The target is a nuclear transport factor 2 family protein from Pseudomonadota.

Target sequence: MNLRNWISGLLVSISLGAAAQEPTMDLEKQVADHERAFARTMADRDAAAFAEFVSTEGVFLSGPGRLVGREAVVAAWGPYFEGETPPFSWEPETVVVLESGSLALSTGPVLDPEGNKVAIFTTTWRQEEPGVWRVVFDRGNKACGE

Starting binder sequence: DDEVFAVDSEEEREEKIEYLAEYMKEHGLSPAEAVSELWDEMPEYFNSPFYLLILALKAKELL

The two are predicted to dock like this:
Amino acid sequence: MNLRNWISGLLVSISLGAAAQEPTMDLEKQVADHERAFARTMADRDAAAFAEFVSTEGVFLSGPGRLVGREAVVAAWGPYFEGETPPFSWEPETVVVLESGSLALSTGPVLDPEGNKVAIFTTTWRQEEPGVWRVVFDRGNKACGE
Amino acid sequence: DDEVFAVDSEEEREEKIEYLAEYMKEHGLSPAEAVSELWDEMPEYFNSPFYLLILALKAKELL
Repeated sequence: MNLRNWISGLLVSISLGAAAQEPTMDLEKQVADHERAFARTMADRDAAAFAEFVSTEGVFLSGPGRLVGREAVVAAWGPYFEGETPPFSWEPETVVVLESGSLALSTGPVLDPEGNKVAIFTTTWRQEEPGVWRVVFDRGNKACGE
Repeated sequence: DDEVFAVDSEEEREEKIEYLAEYMKEHGLSPAEAVSELWDEMPEYFNSPFYLLILALKAKELL
């Protein structure tokens, strides 16, 4: 008497590879590129483009005071865009993005027209739409002396 | 006036530029040195180091 055991049980594990979403697709690069584009508005003397980078609820810290909202920021910064020569330039040196991708901090040197470091900027960027970042906080601090 | 006004009036800005020109001449300072020296001492008067730099650059043009 022949007993036949049929073992049909190849466990096929189908690994659904989930490609990681964009959090490591260089969100730091996106923010750094936004910061550079923001700085370019000063180089280009383009106050309208500057305003577009500032969130409607953006807050700029200014000494013991603050500029609350895009309109206040634009009003205070408008005179900085007068004339042909940019009064200062800046570039991102350090960018850190929250794991959620919702907020980023950017910081770096501010240079005068002769290339002297005169301040350190700190900017908080918020991702308001995928790949679209706007400034929600900004501050200039004294540069460290030599 | 059509341009959105900054914190200072034009008259206030000119007074600060004149102050900086005299201060920088008296102390032999560049704009960057003026920012370094005055930002800590008078932050309410100059609002930000960016604004102070702009005023000091304009003040240098008077020297």

All structures and outcomes here are computed predictions, with no binding measurements behind them.

What happens on changing the binder's tyrosine 51 to alanine, in helix 3? The starting design has no reliable placement on the target, so the tyrosine has no known partner.

Result: The candidate ties with the starting design in silico, and the start remains the current lead. Its placement is just as uncertain without the ring.

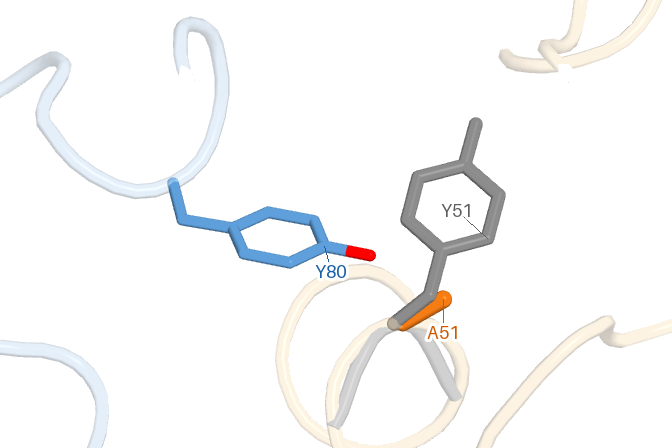
Tyrosine 51 to alanine beside target Tyr80, with the old side chain gray, the new one orange and the target blue. Here and below, any dashes link polar atoms that lie close in one sampled model; the description keeps to bonds found in a majority of the models.

Does it help to shorten a binder loop residue, glutamate 3 to aspartate? The glutamate's contacts cannot be assigned either.

Result: Predicted performance is about the same, and the glutamate stays. The shorter acid leaves the binding position unresolved.

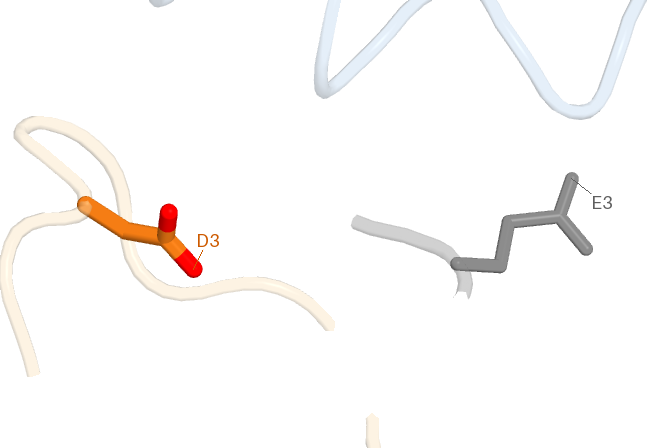
Glutamate 3 to aspartate, with the old binder laid onto the new pose and no target residue near enough to draw.

What about glutamate 44 to alanine, which removes a charge from another binder loop? Again, the old residue has no dependable contacts.

Result: This candidate outperforms the start in silico and becomes the current lead. Ala44 rests against target Pro64, whose nonpolar ring probably suits a methyl group better than a charged carboxylate.

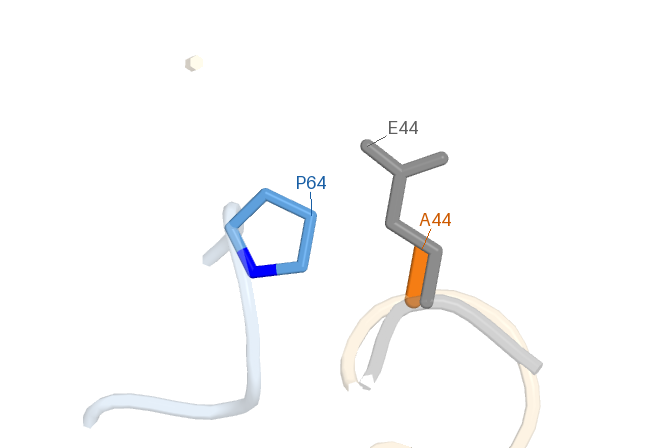
Glutamate 44 to alanine, next to target Pro64.

In helix 1, binder Arg13 only grazes target Pro79. How does arginine 13 to leucine fare?

Result: It underperforms the current lead in silico, and the binder can no longer be placed reliably. A long, polar side chain may suit this edge of the interface better than a greasy one.

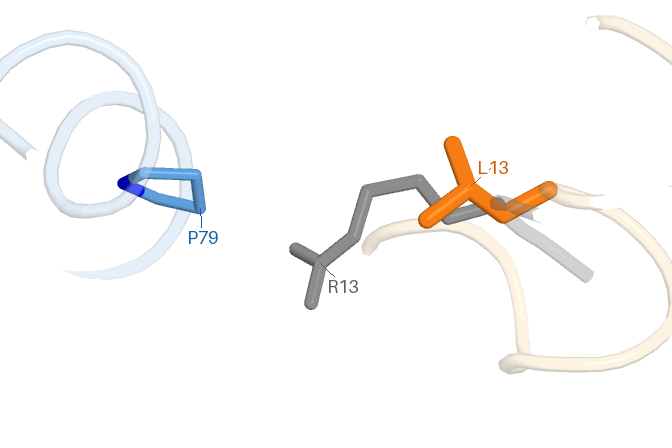
Arginine 13 to leucine, near target Pro79.

What if arginine 13 to phenylalanine is paired with serine 36 to tyrosine? The arginine brushes target Pro79, while the serine, in helix 2, hydrogen-bonds through its backbone to target Lys142.

Result: The pair underperforms in silico and is dropped. The docking becomes uncertain, and either new ring could be responsible.

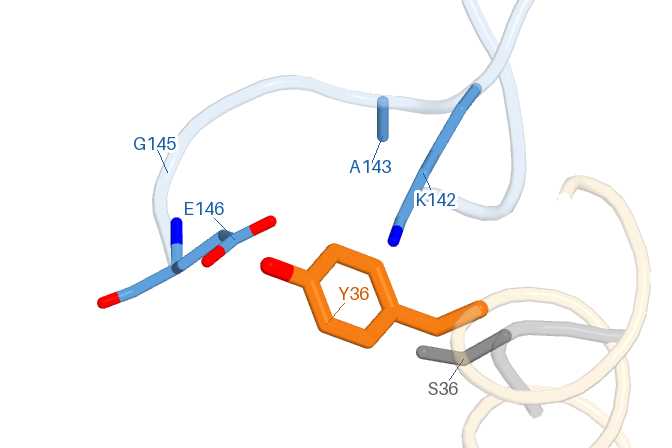
Serine 36 to tyrosine, with target Lys142, Ala143, Gly145 and Glu146.

And serine 36 to alanine alone, at the residue whose backbone bonds to target Lys142?

Result: The candidate underperforms in silico, with no trustworthy placement, so the serine stays. Alanine could make the same backbone bond, so the contacts do not explain the decline.

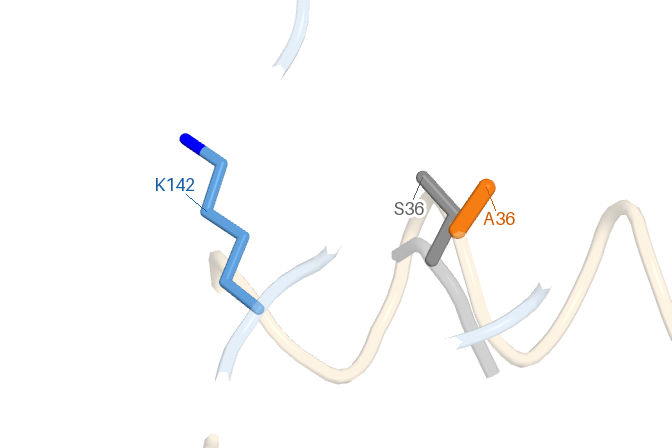
Serine 36 to alanine, beside target Lys142.

Binder Leu53, in helix 3, lies against target Phe88 and Asp112. What does leucine 53 to arginine do?

Result: It underperforms in silico by a wide margin and leaves no clear binding mode. Although arginine could in principle pair with the aspartate, the spot seems to need compact, nonpolar packing against the phenylalanine.

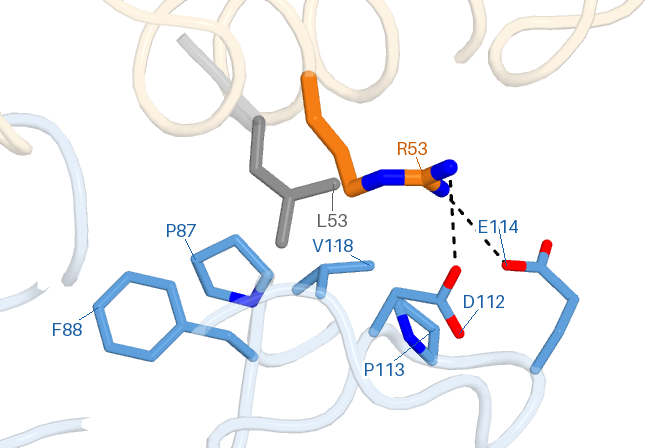
Leucine 53 to arginine, among target residues including Pro87, Phe88, Asp112 and Pro113.

How does the binder's opening loop respond to phenylalanine 5 to aspartate? The ring sits against target Gly65.

Result: The candidate roughly matches the current lead in silico and is not kept. Asp5 only skims target Arg66, which suggests that the ring's packing adds little in this design.

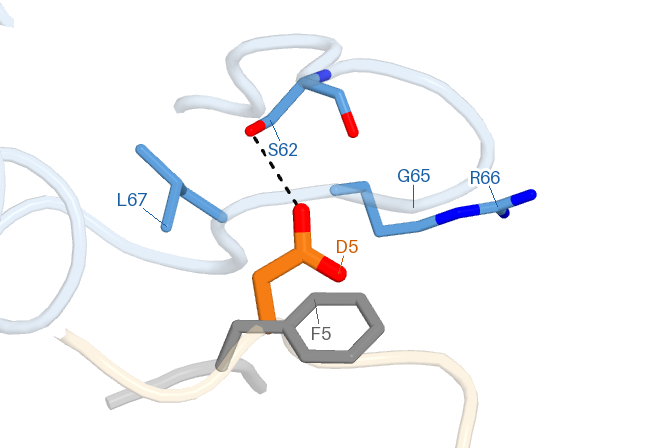
Phenylalanine 5 to aspartate, with target Ser62, Gly65, Arg66 and Leu67.

Binder Ile54, in helix 3, touches target Tyr80, Pro87 and Phe88. What follows from isoleucine 54 to tyrosine?

Result: The substitution greatly outperforms the current lead in silico and is carried forward. Tyr54 lies against target Pro79 and Tyr80. That target tyrosine also gains packing from binder Phe50 and a hydrogen bond from the backbone of binder Tyr51, while binder Ser36 loses its bond to target Lys142. Aromatic rings pack well against proline and tyrosine, which may help seat helix 3.

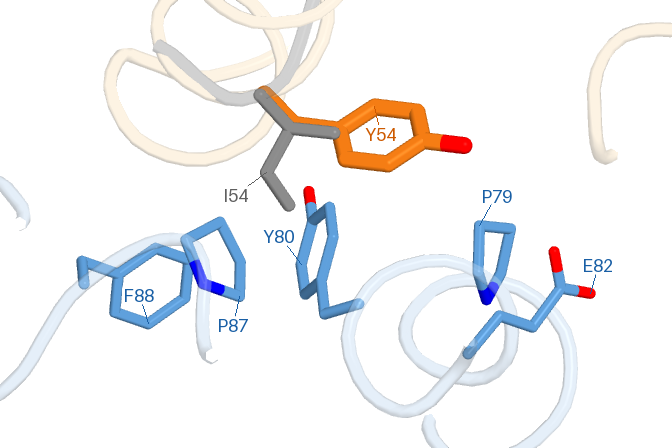
Isoleucine 54 to tyrosine, with target Pro79, Tyr80, Glu82, Pro87 and Phe88.

Does stiffening the opening loop with valine 7 to proline matter? The valine contacts Ala75 and Ala76 on a target helix.

Result: Little changes in silico, and the valine stays. Pro7 has no lasting contact with the target, so this small patch appears dispensable.

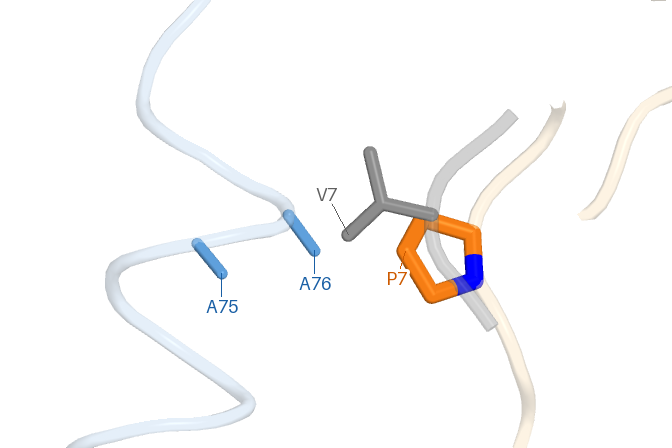
Valine 7 to proline, near target Ala75 and Ala76.

What comes of combining tyrosine 51 to threonine with tyrosine 54 to methionine? Both binder rings touch target Tyr80; the first also bonds to it through the backbone, and the second reaches target Pro79.

Result: The candidate underperforms in silico, so both tyrosines remain. Thr51 keeps the backbone bond, and both it and binder Ser48 add hydrogen bonds to target Tyr80. Met54 touches target Pro79, Tyr80 and Pro87. However, binder Ala44, Pro49 and Phe50 lose target Pro64, Ala119 and Arg139, respectively. The new bonds may not repay that lost packing, though neither substitution can be blamed alone.

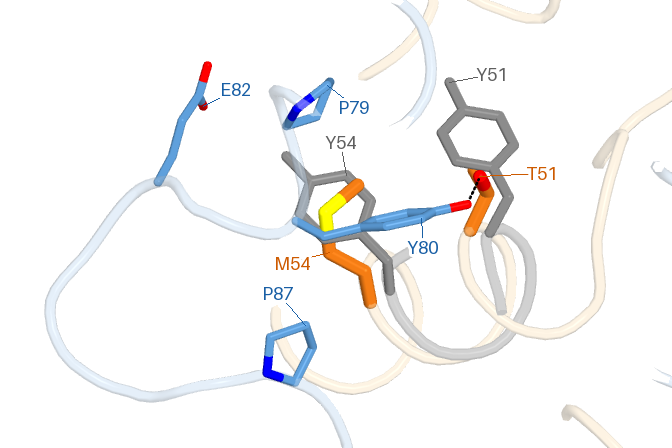
Tyrosine 51 to threonine and tyrosine 54 to methionine, with target Pro79, Tyr80, Glu82 and Pro87.

Just before helix 3, binder Ser48 makes glancing contact with target Tyr80. How about serine 48 to glutamine?

Result: It underperforms severely in silico, even though Gln48 hydrogen-bonds to the backbone of target Leu61. Fitting in the longer side chain may disturb how the neighboring helix sits.

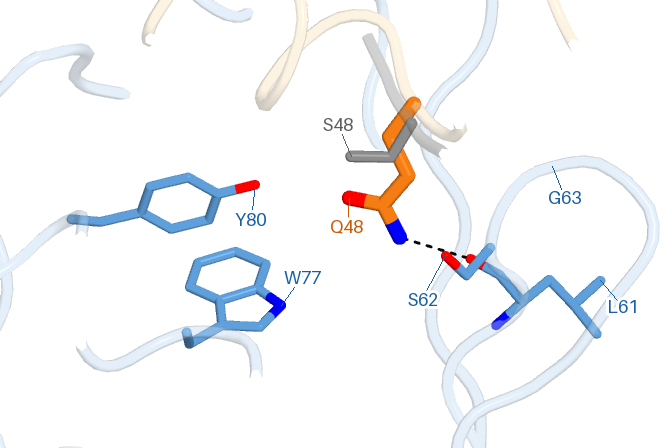
Serine 48 to glutamine, with target Leu61, Ser62, Gly63, Trp77 and Tyr80.

What do two loop substitutions, valine 4 to aspartate and leucine 29 to methionine, do together? The valine brushes target Arg66, and the leucine has no consistent target partner.

Result: The candidate is level with the current lead in silico, and neither change is kept. Asp4 meets target Val68, Met29 stays unengaged, and binder Lys60 loses its salt bridge to target Glu114. These shifts may be minor or may cancel.

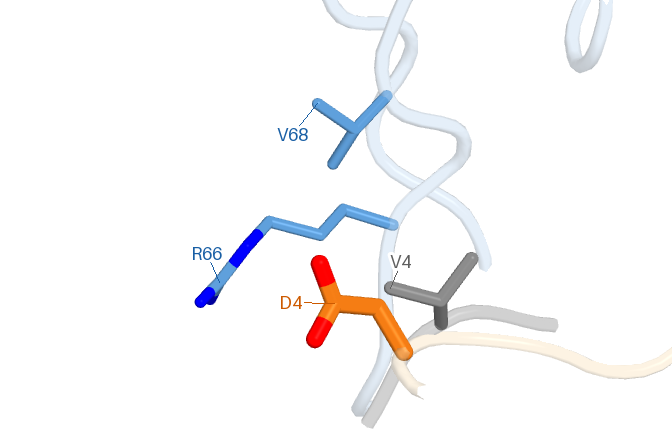
Valine 4 to aspartate, beside target Arg66 and Val68.

Near the binder's tip, Asp2 lightly touches target Arg66. Does aspartate 2 to threonine make a difference?

Result: The prediction hardly moves, and the aspartate stays. Thr2 settles against target Gly65, and the charge here seems unimportant.

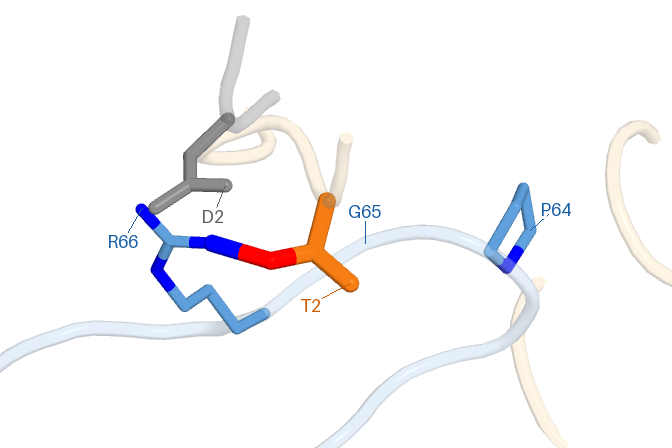
Aspartate 2 to threonine near target Pro64, Gly65 and Arg66, with the old binder laid onto the new pose.

In the current lead, binder Phe5 shares a backbone-to-backbone hydrogen bond with target Arg66. What about phenylalanine 5 to isoleucine?

Result: This candidate outperforms in silico and takes over as the current lead. Ile5 keeps the bond and adds packing against target Ser62 and Leu67. Binder Val4 now meets target Val68, while the salt bridge from binder Lys60 to target Glu114 disappears. Beta-branched residues favor an extended backbone, which may help this loop lie along the target strand.

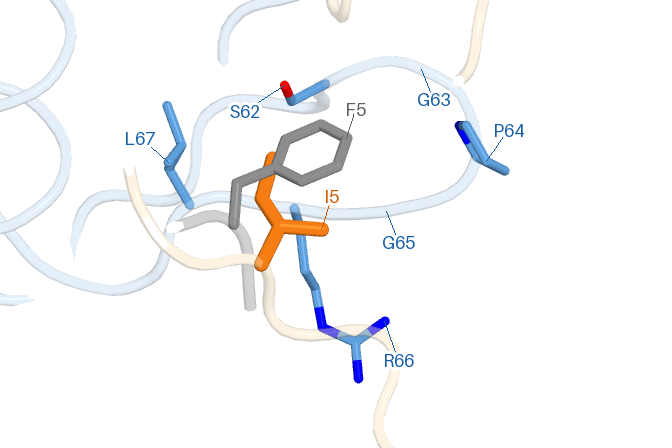
Phenylalanine 5 to isoleucine, alongside target Ser62 through Leu67.

How does isoleucine 5 to valine fare together with leucine 57 to glutamine? Besides its backbone bond, the isoleucine touches target Ser62 and Leu67; the leucine, in helix 3, touches target Pro87 and Pro113.

Result: Together they outperform the current lead in silico, and both are carried forward. Val5 retains target Arg66 and Leu67 but gives up Ser62. Gln57 leaves target Pro113, stays against Pro87 and hydrogen-bonds to its backbone. An amide that satisfies a backbone carbonyl is a plausible benefit, but the two effects cannot be separated.

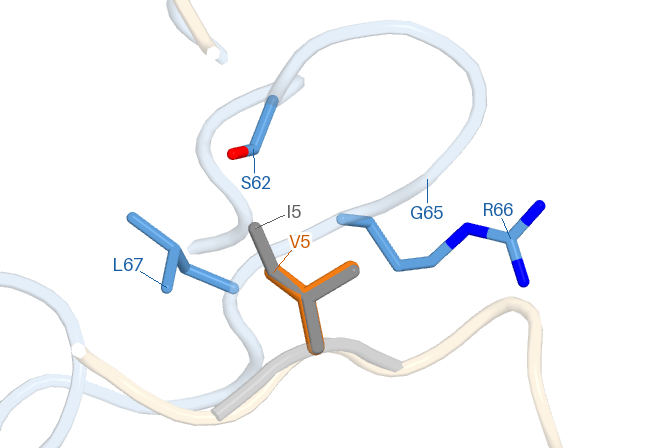
Isoleucine 5 to valine, with target Ser62, Gly65, Arg66 and Leu67.

Binder Tyr54 now covers target Pro79, Tyr80 and Pro87. What is the effect of tyrosine 54 to alanine?

Result: The candidate underperforms heavily in silico. Ala54 still touches target Tyr80 and Pro87 but not Pro79, and binder Gln57 picks up target Pro113. A methyl group probably cannot replace the ring's broad packing surface.

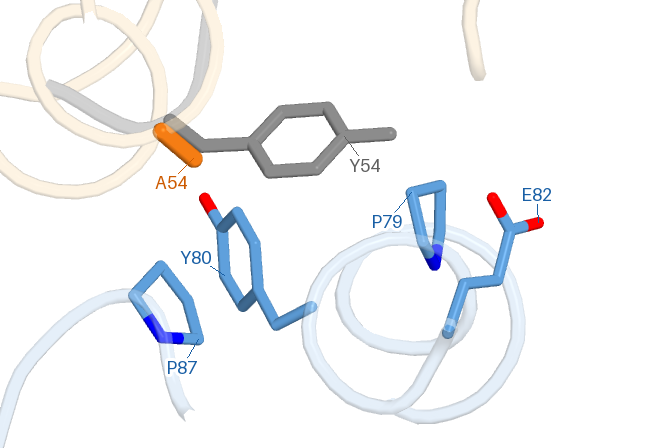
Tyrosine 54 to alanine, with target Pro79, Tyr80, Glu82 and Pro87.

Binder Phe50, in helix 3, nestles among target Trp77, Tyr80, Phe88, Val110, Phe121, Arg139 and Gly140. What happens with phenylalanine 50 to asparagine?

Result: It performs on a par with the current lead in silico and is not adopted. Asn50 touches only target Phe88, and the contacts do not explain why losing so much packing is tolerated.

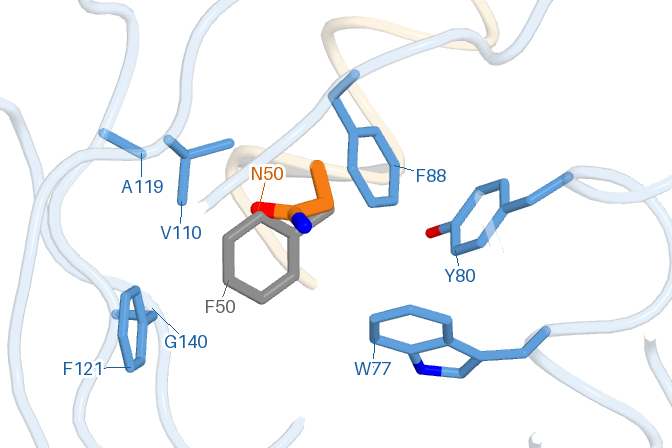
Phenylalanine 50 to asparagine, among target residues including Trp77, Tyr80, Phe88, Val110 and Phe121.

At the start of helix 3, binder Pro49 rests on target Ala119, Gly140 and Asn141. How does proline 49 to alanine compare?

Result: In silico it underperforms sharply, and the proline stays. Ala49 keeps only target Asn141, and binder Phe50 loses target Arg139. Binder Gln57 trades its bond and packing with target Pro87 for contact with Pro113. The rigid ring likely both fits against the target's strands and sets the angle of the helix.

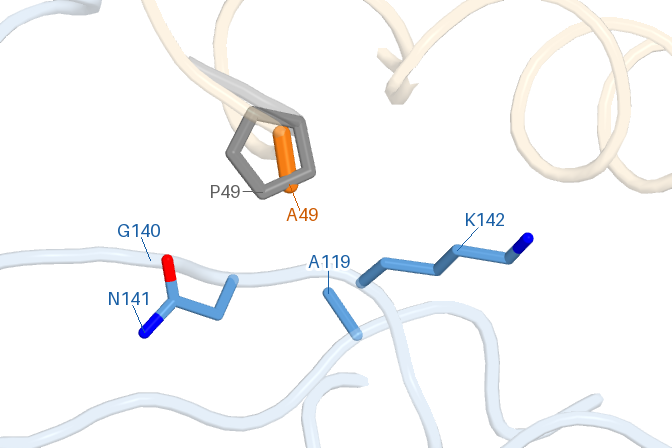
Proline 49 to alanine, with target Ala119, Gly140, Asn141 and Lys142.

The best design overall differs from the start by phenylalanine 5 to valine, glutamate 44 to alanine, isoleucine 54 to tyrosine and leucine 57 to glutamine. It far outperforms the start in silico, and its interface is predicted with confidence.

Final binder sequence: DDEVVAVDSEEEREEKIEYLAEYMKEHGLSPAEAVSELWDEMPAYFNSPFYLLYLAQKAKELL

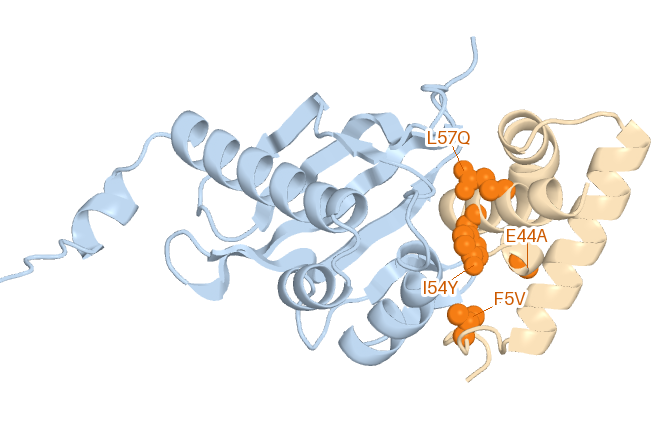
The final complex, with the target pale blue, the binder pale orange and the side chains that differ from the start as orange spheres.

Against this target, the predictions favor an interface carried by binder helix 3. They prefer proline at 49 against the target's strands, a nonpolar leucine at 53 against target Phe88, and a broad aromatic side chain at 54 over target Pro79 and Tyr80. Binder Tyr51 and Gln57 add hydrogen bonds, though their individual worth is unresolved. Binder Phe50 fills a largely aromatic pocket, yet asparagine does about as well.

Outside that helix, the predictions favor a beta-branched, nonpolar residue at binder position 5, with its backbone paired to target Arg66, and a small, uncharged one at 44 against target Pro64. They also favor keeping binder Arg13, Ser36 and Ser48, while positions 2, 4 and 7 tolerate the changes tried. The things to avoid are arginine at 53, a longer side chain such as glutamine at 48, and trimming away the rings at 49 or 54.